The target is an HTH gntR-type domain-containing protein from Actinomycetes.

Target sequence: MEWDPLRSRWEQVHEVITARIRAGTYPPGQRIPSLLDIQAEFGIANVTARKVLVKLREDGLVVSPPGMGTFVVRELPPETD

Starting minibinder: SMTTAEQVRQLLDDYKNAKKNGASDKVIGEKADKMLNAADELEADPEALRKSRELRALKDELIPLLDDRLGFLERKQ

Modelled complex:
């Protein structure tokens, strides 16, 4: 992925993953890629991938039951700009 | 140029000073986001890390601070 230097890398990865969730590439109830998978795909540090997950949880798009991975919520919240 | 040891040290100092001085959570978060970008640039350039003991030491200092910040944010949710 080619980075826009005017924006933080975590914000750009968050945008990509949000778009995948909203498009149904990761449908409701499905597990999204792990921290290691996100790091490998985007070439970002572990802490950056964790920041993405924090933001996705804050947005209400995913849940992360301990020891089970991160899953798309069963009903997506409305898009906000 | 964005990953020089001097630049990483300044980012660490800015974050630590913001916390010590009681800056708002927004300001602390902005400083942390700059450190996240530095971590990404260091991760993307393993040759720079291999060649520089100082950069490796700075990364080792930077990562625990980011980990602590993320743990705080995770608990807020």
């Amino acid at each position: 992925m080619e980075w826009d230097p005017l924006r933080s890398r975590w914000e750009q990865v968050h945008e990509v993953i949000t778009a995948r969730i909203r498009a149904g590439t990761y449908p409701p109830g499905q597990r999204i890629p792990s921290l290691l998978d996100i790091q490998a795909e985007f070439g970002i540090a572990n802490v950056t991938a964790r920041k993405v997950l924090v933001k996705l949880r804050e947005d209400g798009l995913v849940v992360s039951p301990p020891g089970m991975g991160t899953f798309v919520v069963r009903e997506l919240p409305p898009e906000t700009d | 140029s964005m990953t020089t040891a001097e630049q990483v040290r300044q980012l660490l100092d800015d974050y630590k000073n913001a916390k010590k001085n009681g800056a708002s959570d927004k300001v602390i978060g902005e400083k942390a986001d700059k450190m996240l970008n530095a971590a990404d640039e260091l991760e993307a350039d393993p040759e720079a890390l291999r060649k520089s003991r100082e950069l490796r030491a700075l990364k080792d200092e930077l990562i625990p601070l980011l980990d602590d910040r993320l743990g705080f944010l995770e608990r807020k949710q």

All structures and binding outcomes here are computed predictions, with no experiment behind them.

Problem: Is the D33F candidate predicted to bind the target more tightly than the current lead, the starting design?

Solution: No; predicted binding is far weaker. Asp33, on the binder's second helix, forms a salt bridge with target Lys51. Phenylalanine brings bulk and no charge, so losing that pairing is a plausible cause, though the candidate cannot be placed reliably on the target.

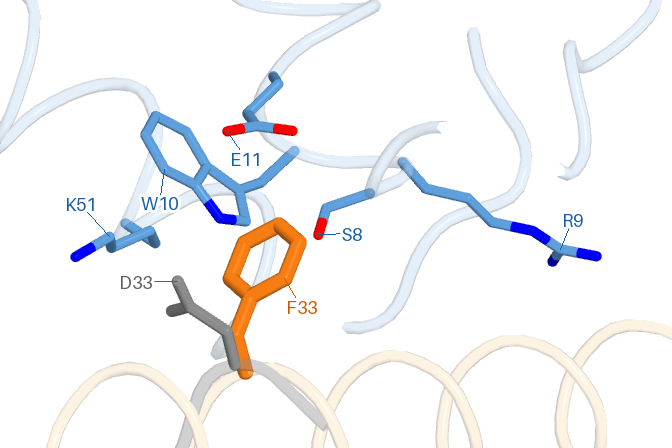
D33F is overlaid on the lead's pose near target Trp10 and Lys51, with the old side chain gray, the new one orange and target residues blue. These views use one predicted model apiece and draw its polar contacts as dashes; the text goes by what most predictions agree on, which may be fewer bonds.

Problem: Is L66Y expected to harm or help binding?

Solution: Harm it, apparently, and greatly. Leu66, on the binder's fourth helix, rests against target Val47, a match of two aliphatic side chains. Tyrosine yields no trustworthy complex, perhaps because its rigid ring and hydroxyl suit this small nonpolar spot poorly.

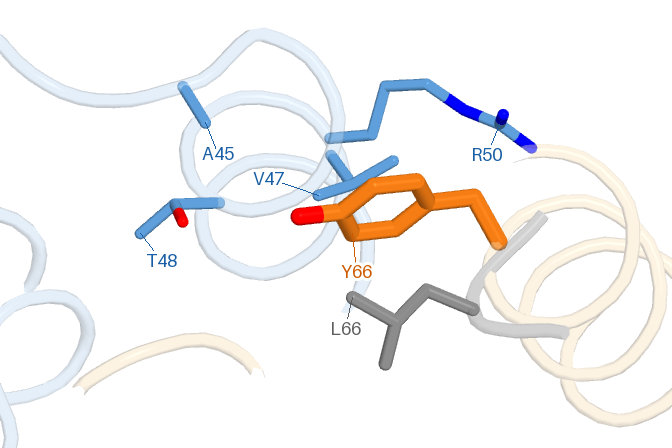
L66Y is overlaid on the lead's pose near target Val47 and Arg50.

Problem: Does the modelled D33W candidate bind less or more avidly than the current lead?

Solution: Far less avidly, by prediction. Tryptophan cannot reproduce binder Asp33's salt bridge to target Lys51, and no dependable binding mode emerges. Like the phenylalanine result, this suggests that an aromatic ring is a poor substitute for the small acid.

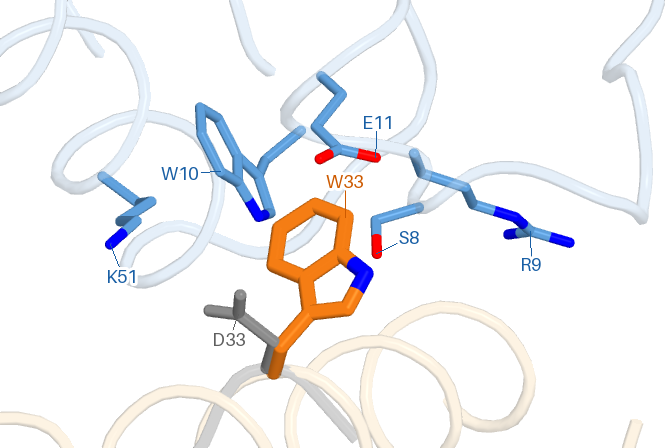
D33W is overlaid on the lead's pose near target Trp10 and Lys51.

Problem: Does L36R give tighter predicted binding than the current lead?

Solution: No, much weaker. Leu36, on the binder's second helix, nestles against target Trp10, Val47, Thr48 and Lys51. Arginine's placement is uncertain, but it would presumably push a positive charge into a largely nonpolar patch beside a lysine.

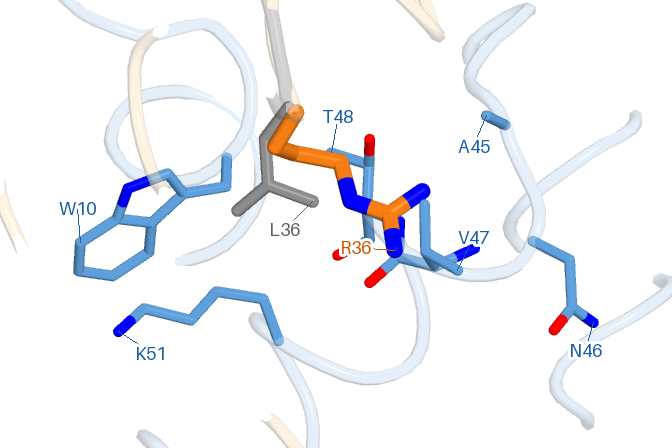
L36R is overlaid on the lead's pose near target Trp10, Val47, Thr48 and Lys51.

Problem: Is L73I harmful or helpful to computed binding?

Solution: Very harmful, apparently. Leu73, on the binder's fourth helix, leans on target Val54, and isoleucine leaves the complex unresolved. Branching nearer the backbone may disturb the packing or the helix, but the contact alone does not explain so large a loss.

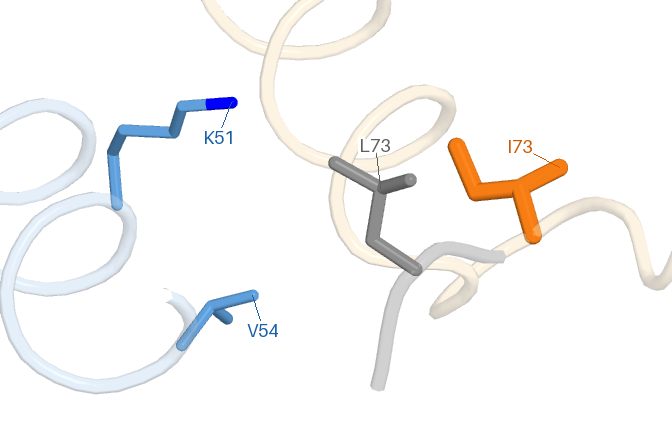
L73I is overlaid on the lead's pose near target Lys51 and Val54.

Problem: Would you expect the L36E candidate to bind less or more avidly than the current lead?

Solution: Much less avidly, in the model. Binder Glu36 keeps leucine's contacts with target Thr48 and Lys51 and adds a salt bridge to that lysine, while binder Leu70 gains target Val54. However, position 36 loses target Trp10 and Val47. That hydrophobic packing seems to be worth more than the new charge pair.

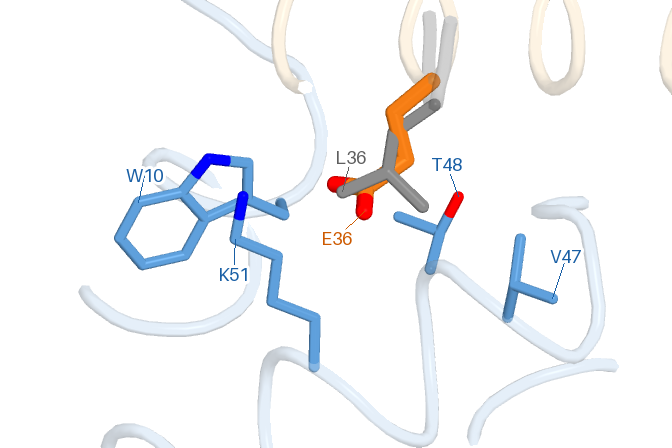
L36E is shown with target Trp10, Val47, Thr48 and Lys51.

Problem: Is the D40R candidate modelled to hold the target more tightly than the current lead?

Solution: No; its predicted hold is far weaker. Asp40, on the binder's second helix, lies against target Arg9 and Thr48 and hydrogen-bonds to the threonine. Arginine gives no credible pose; it may crowd the site and repel target Arg9.

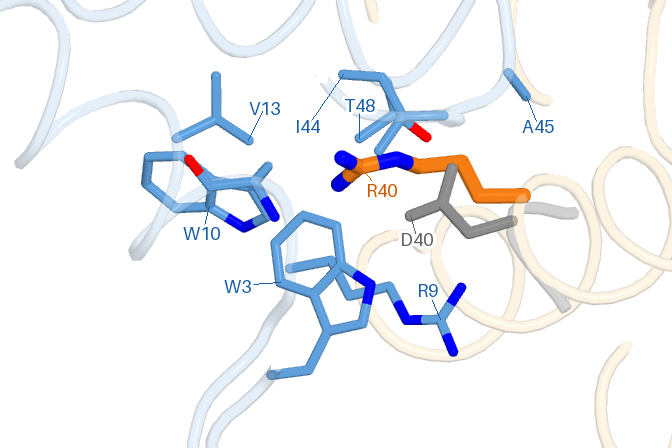
D40R is overlaid on the lead's pose near target Arg9, Ile44 and Thr48.

Problem: Are L66F and L70E together harmful or helpful to predicted binding?

Solution: Severely harmful, it appears. On the binder's fourth helix, both leucines touch target Val47, and Leu70 also meets target Arg50 and Lys51. A ring and a charge could disrupt this nonpolar surface, but the new contacts are unknown and neither swap can be blamed alone.

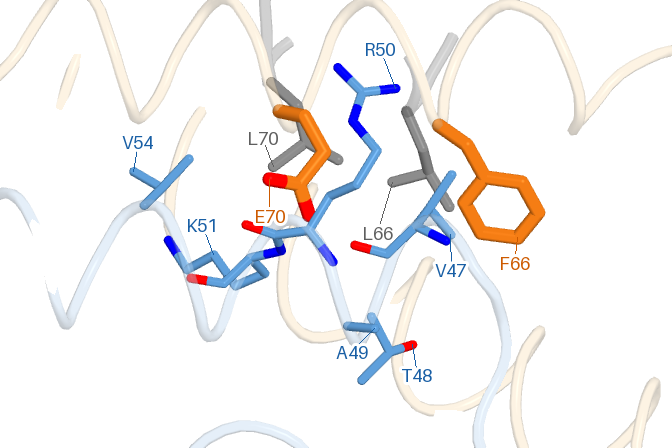
L66F and L70E are overlaid on the lead's pose near target Val47, Arg50 and Lys51.

Problem: Can you tell whether Q77K makes predicted binding less or more avid than the current lead's?

Solution: Far less avid. Gln77, at the binder's tail, contacts target Val54 and Arg57 and hydrogen-bonds to the valine's backbone. The candidate has no well-defined pose. Lysine may be a poor replacement for the neutral amide because it brings a like charge near target Arg57.

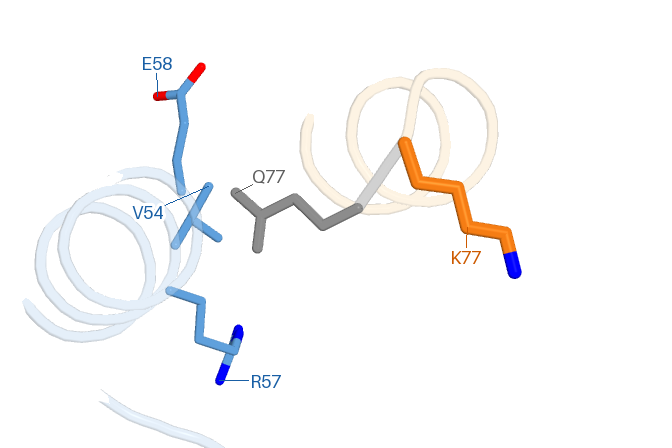
Q77K is overlaid on the lead's pose near target Val54, Arg57 and Glu58.

Problem: Does L70Y tighten computed binding relative to the current lead?

Solution: No; computed binding is much weaker, and the starting design remains the lead. Binder Leu70 spans target Val47, Arg50 and Lys51, whereas tyrosine keeps only Lys51. The binder shifts, its Leu73 reaching target Arg57 while its Gln77 loses both Val54 and Arg57. The ring probably cannot fit without displacing the helix.

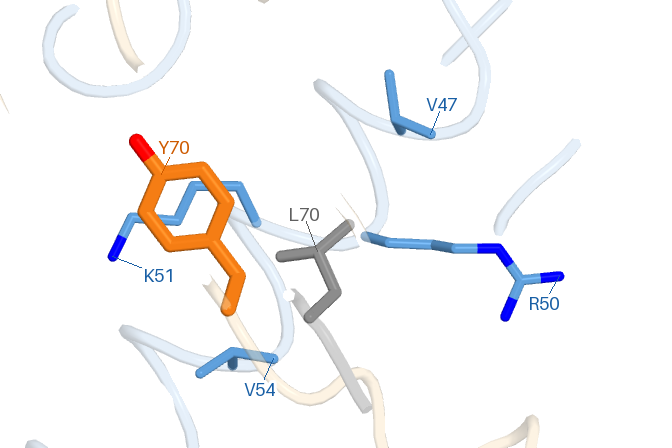
L70Y is shown with target Val47, Arg50, Lys51 and Val54.

Problem: Is E43R harmful or helpful to modelled binding?

Solution: Helpful, apparently, and this candidate becomes the current lead. Glu43, on the binder's second helix, only grazes target Ala45, whereas arginine lies against both Ile44 and Ala45 in that target loop. Its longer side chain may cover these nonpolar residues better; no salt bridge is involved.

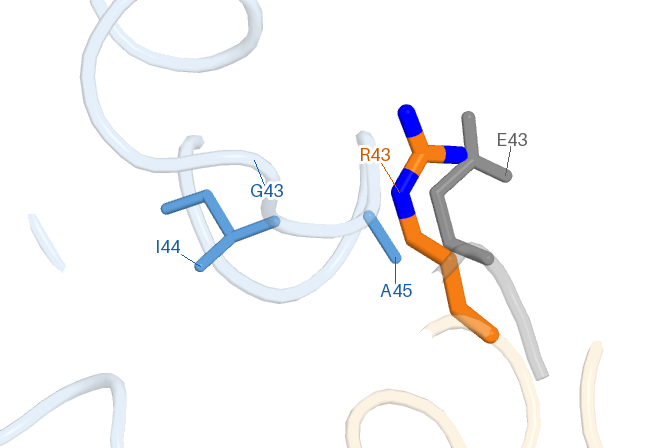
E43R is shown with target Gly43, Ile44 and Ala45.

Problem: With D33E and N37D added, is the binder expected to bind less or more avidly than the current lead?

Solution: Far less avidly, by prediction. In the lead, binder Asp33 touches target Trp10 and pairs with Lys51, while binder Asn37 touches target Ser8 and hydrogen-bonds to the Arg9 backbone. The double swap cannot be positioned with confidence. Glutamate's extra length may matter, but this candidate alone cannot separate the two changes.

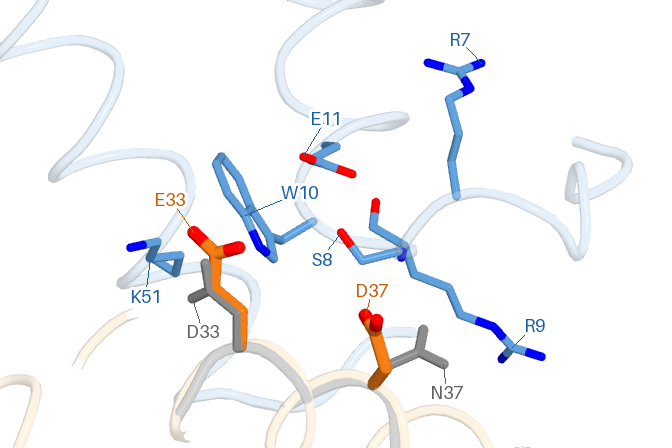
D33E and N37D are overlaid on the lead's pose near target Ser8, Arg9, Trp10 and Lys51.

Problem: Is the L70K candidate predicted to bind more tightly than the current lead?

Solution: No, far more weakly. Binder Leu70 now sits against target Arg50 and Lys51. Lysine, which gives no reliable complex, would add positive charge beside both. Since uncharged tyrosine also fares badly, leucine's shape and nonpolar character probably matter too.

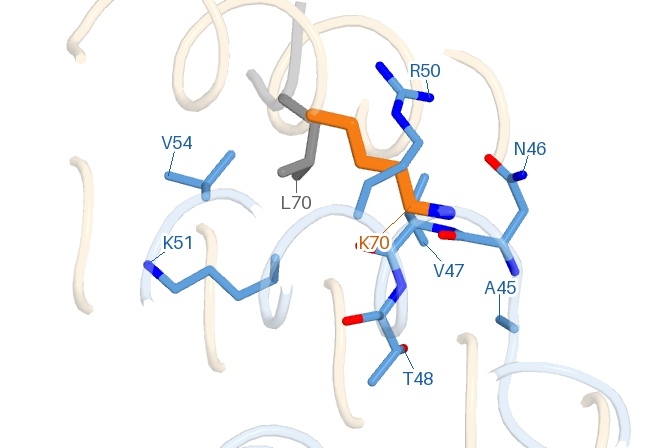
L70K is overlaid on the lead's pose near target Val47, Arg50 and Lys51.

Problem: Does Y15F harm or help predicted binding?

Solution: It apparently does great harm. Tyr15, on the binder's first helix, has no lasting contact with the target, yet removing its hydroxyl leaves the binding mode uncertain. The contacts do not explain this; an effect on the binder's own fold is one possibility.

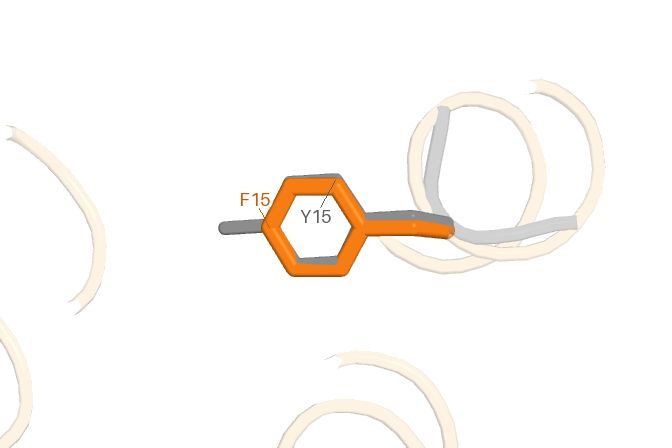
Y15F is overlaid on the lead's pose, with no target residue near enough to draw.

Problem: Would the N37D candidate be computed to bind less or more avidly than the current lead?

Solution: More avidly, so N37D joins E43R in the lead. On the binder's second helix, Asp37 touches target Ser8 and hydrogen-bonds to the Arg9 backbone, just as asparagine does. Unchanged contacts cannot explain the gain, though a negative charge may suit a target loop bearing Arg7 and Arg9. The result also points to D33E as the liability in the earlier pair.

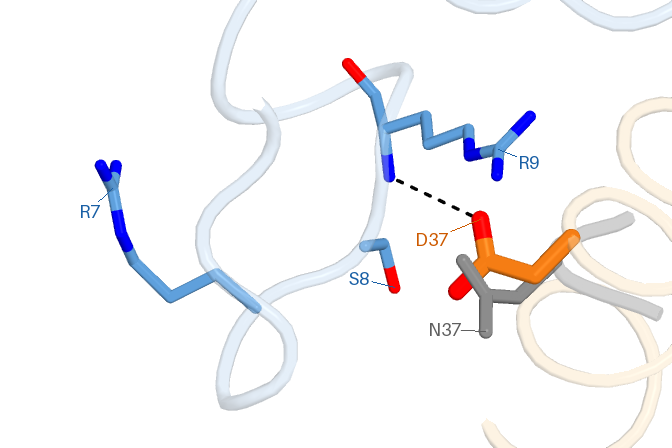
N37D is shown with target Arg7, Ser8 and Arg9.

Problem: Do D33R and E41L together give tighter modelled binding than the current lead?

Solution: No; modelled binding is far weaker. In this lead, binder Asp33 touches and hydrogen-bonds to target Trp10, while Glu41, on the same binder helix, merely brushes target Arg9. No convincing pose emerges. Removing two acids and adding a base likely suits this positive surface poorly, though neither swap is isolated.

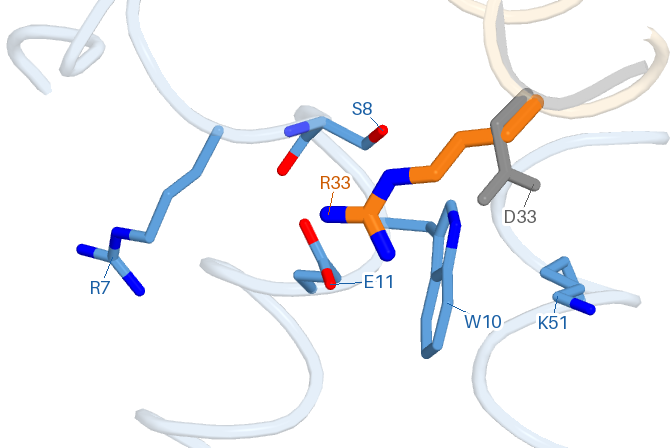
D33R is overlaid on the lead's pose near target Arg7, Trp10 and Lys51.

Problem: Is R43F predicted to be harmful or helpful to binding?

Solution: Very harmful, it seems. Binder Arg43 covers target Ile44 and Ala45, and phenylalanine leaves the complex poorly defined. Hydrophobicity alone appears insufficient here: the position may need a flexible side chain whose polar tip can reach water, as both arginine and glutamate have.

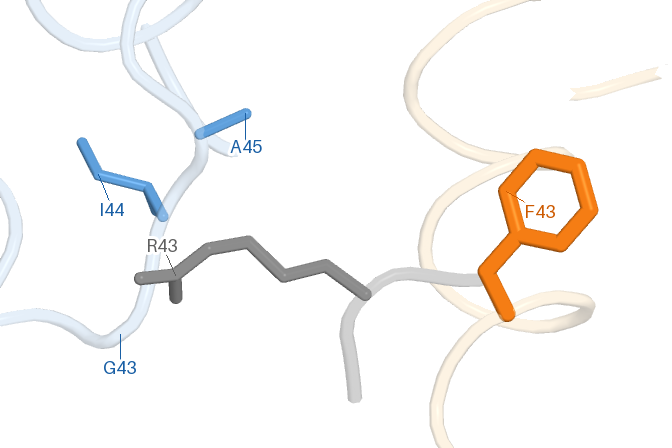
R43F is overlaid on the lead's pose near target Gly43, Ile44 and Ala45.

Problem: Is a candidate with A39V and R43E expected to bind less or more avidly than the current lead?

Solution: More avidly, by prediction, and both swaps are kept. Ala39, on the binder's second helix, has no consistent target contact, whereas valine reaches target Ala45. The restored binder Glu43 keeps target Ala45 but gives up Ile44. Elsewhere, binder Ile63 and Leu70 gain target Val47, binder Glu74 gains target Val54, and binder Asp37 loses target Ser8. Valine may fill a gap and help seat both helices, but the credit belongs to the pair.

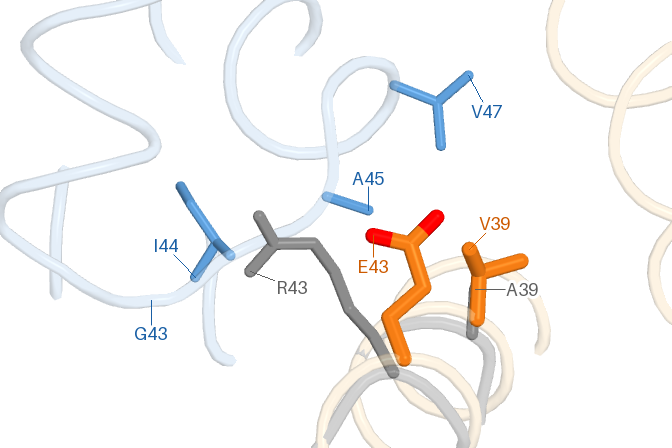
A39V and R43E are shown with target Ile44, Ala45 and Val47.

This candidate is the best overall. It differs from the start by N37D and A39V, has a confidently modelled interface and is predicted to bind far better.

Final sequence: SMTTAEQVRQLLDDYKNAKKNGASDKVIGEKADKMLDAVDELEADPEALRKSRELRALKDELIPLLDDRLGFLERKQ

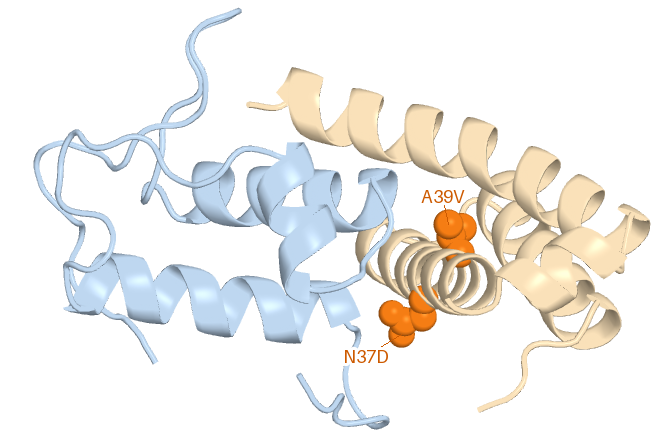
The final complex has the target in pale blue and the binder in pale orange, with the N37D and A39V side chains as orange spheres.

The predictions favor a binder whose second and fourth helices present aliphatic side chains to the target helix running through Val47 and Val54. Binder Leu36, Ile63, Leu66 and Leu70 gather around target Val47, binder Leu73 meets target Val54, and binder Val39 reaches Ala45 in the adjoining target loop.

Around that center, they favor acids and hydrogen-bonding groups. Binder Asp33 bonds to target Trp10, Asp37 to the target's Arg9 backbone, and Asp40 to target Thr48 and the Ala45 backbone. Binder Asp67 and Glu74 form salt bridges with target Arg50, although no swap tests them, and binder Gln77 bonds to target Arg57 and the Val54 backbone. Binder position 43 seems to suit a flexible, polar-tipped residue: arginine ranks above glutamate alongside Ala39 but is untested with Val39.

On the binder, the predictions argue against aromatic rings at positions 33, 43, 66 and 70, either charge at 36, and positive charge at 40, 70 and 77. They also favor keeping Leu73 and Tyr15, where even conservative swaps sharply weaken computed binding.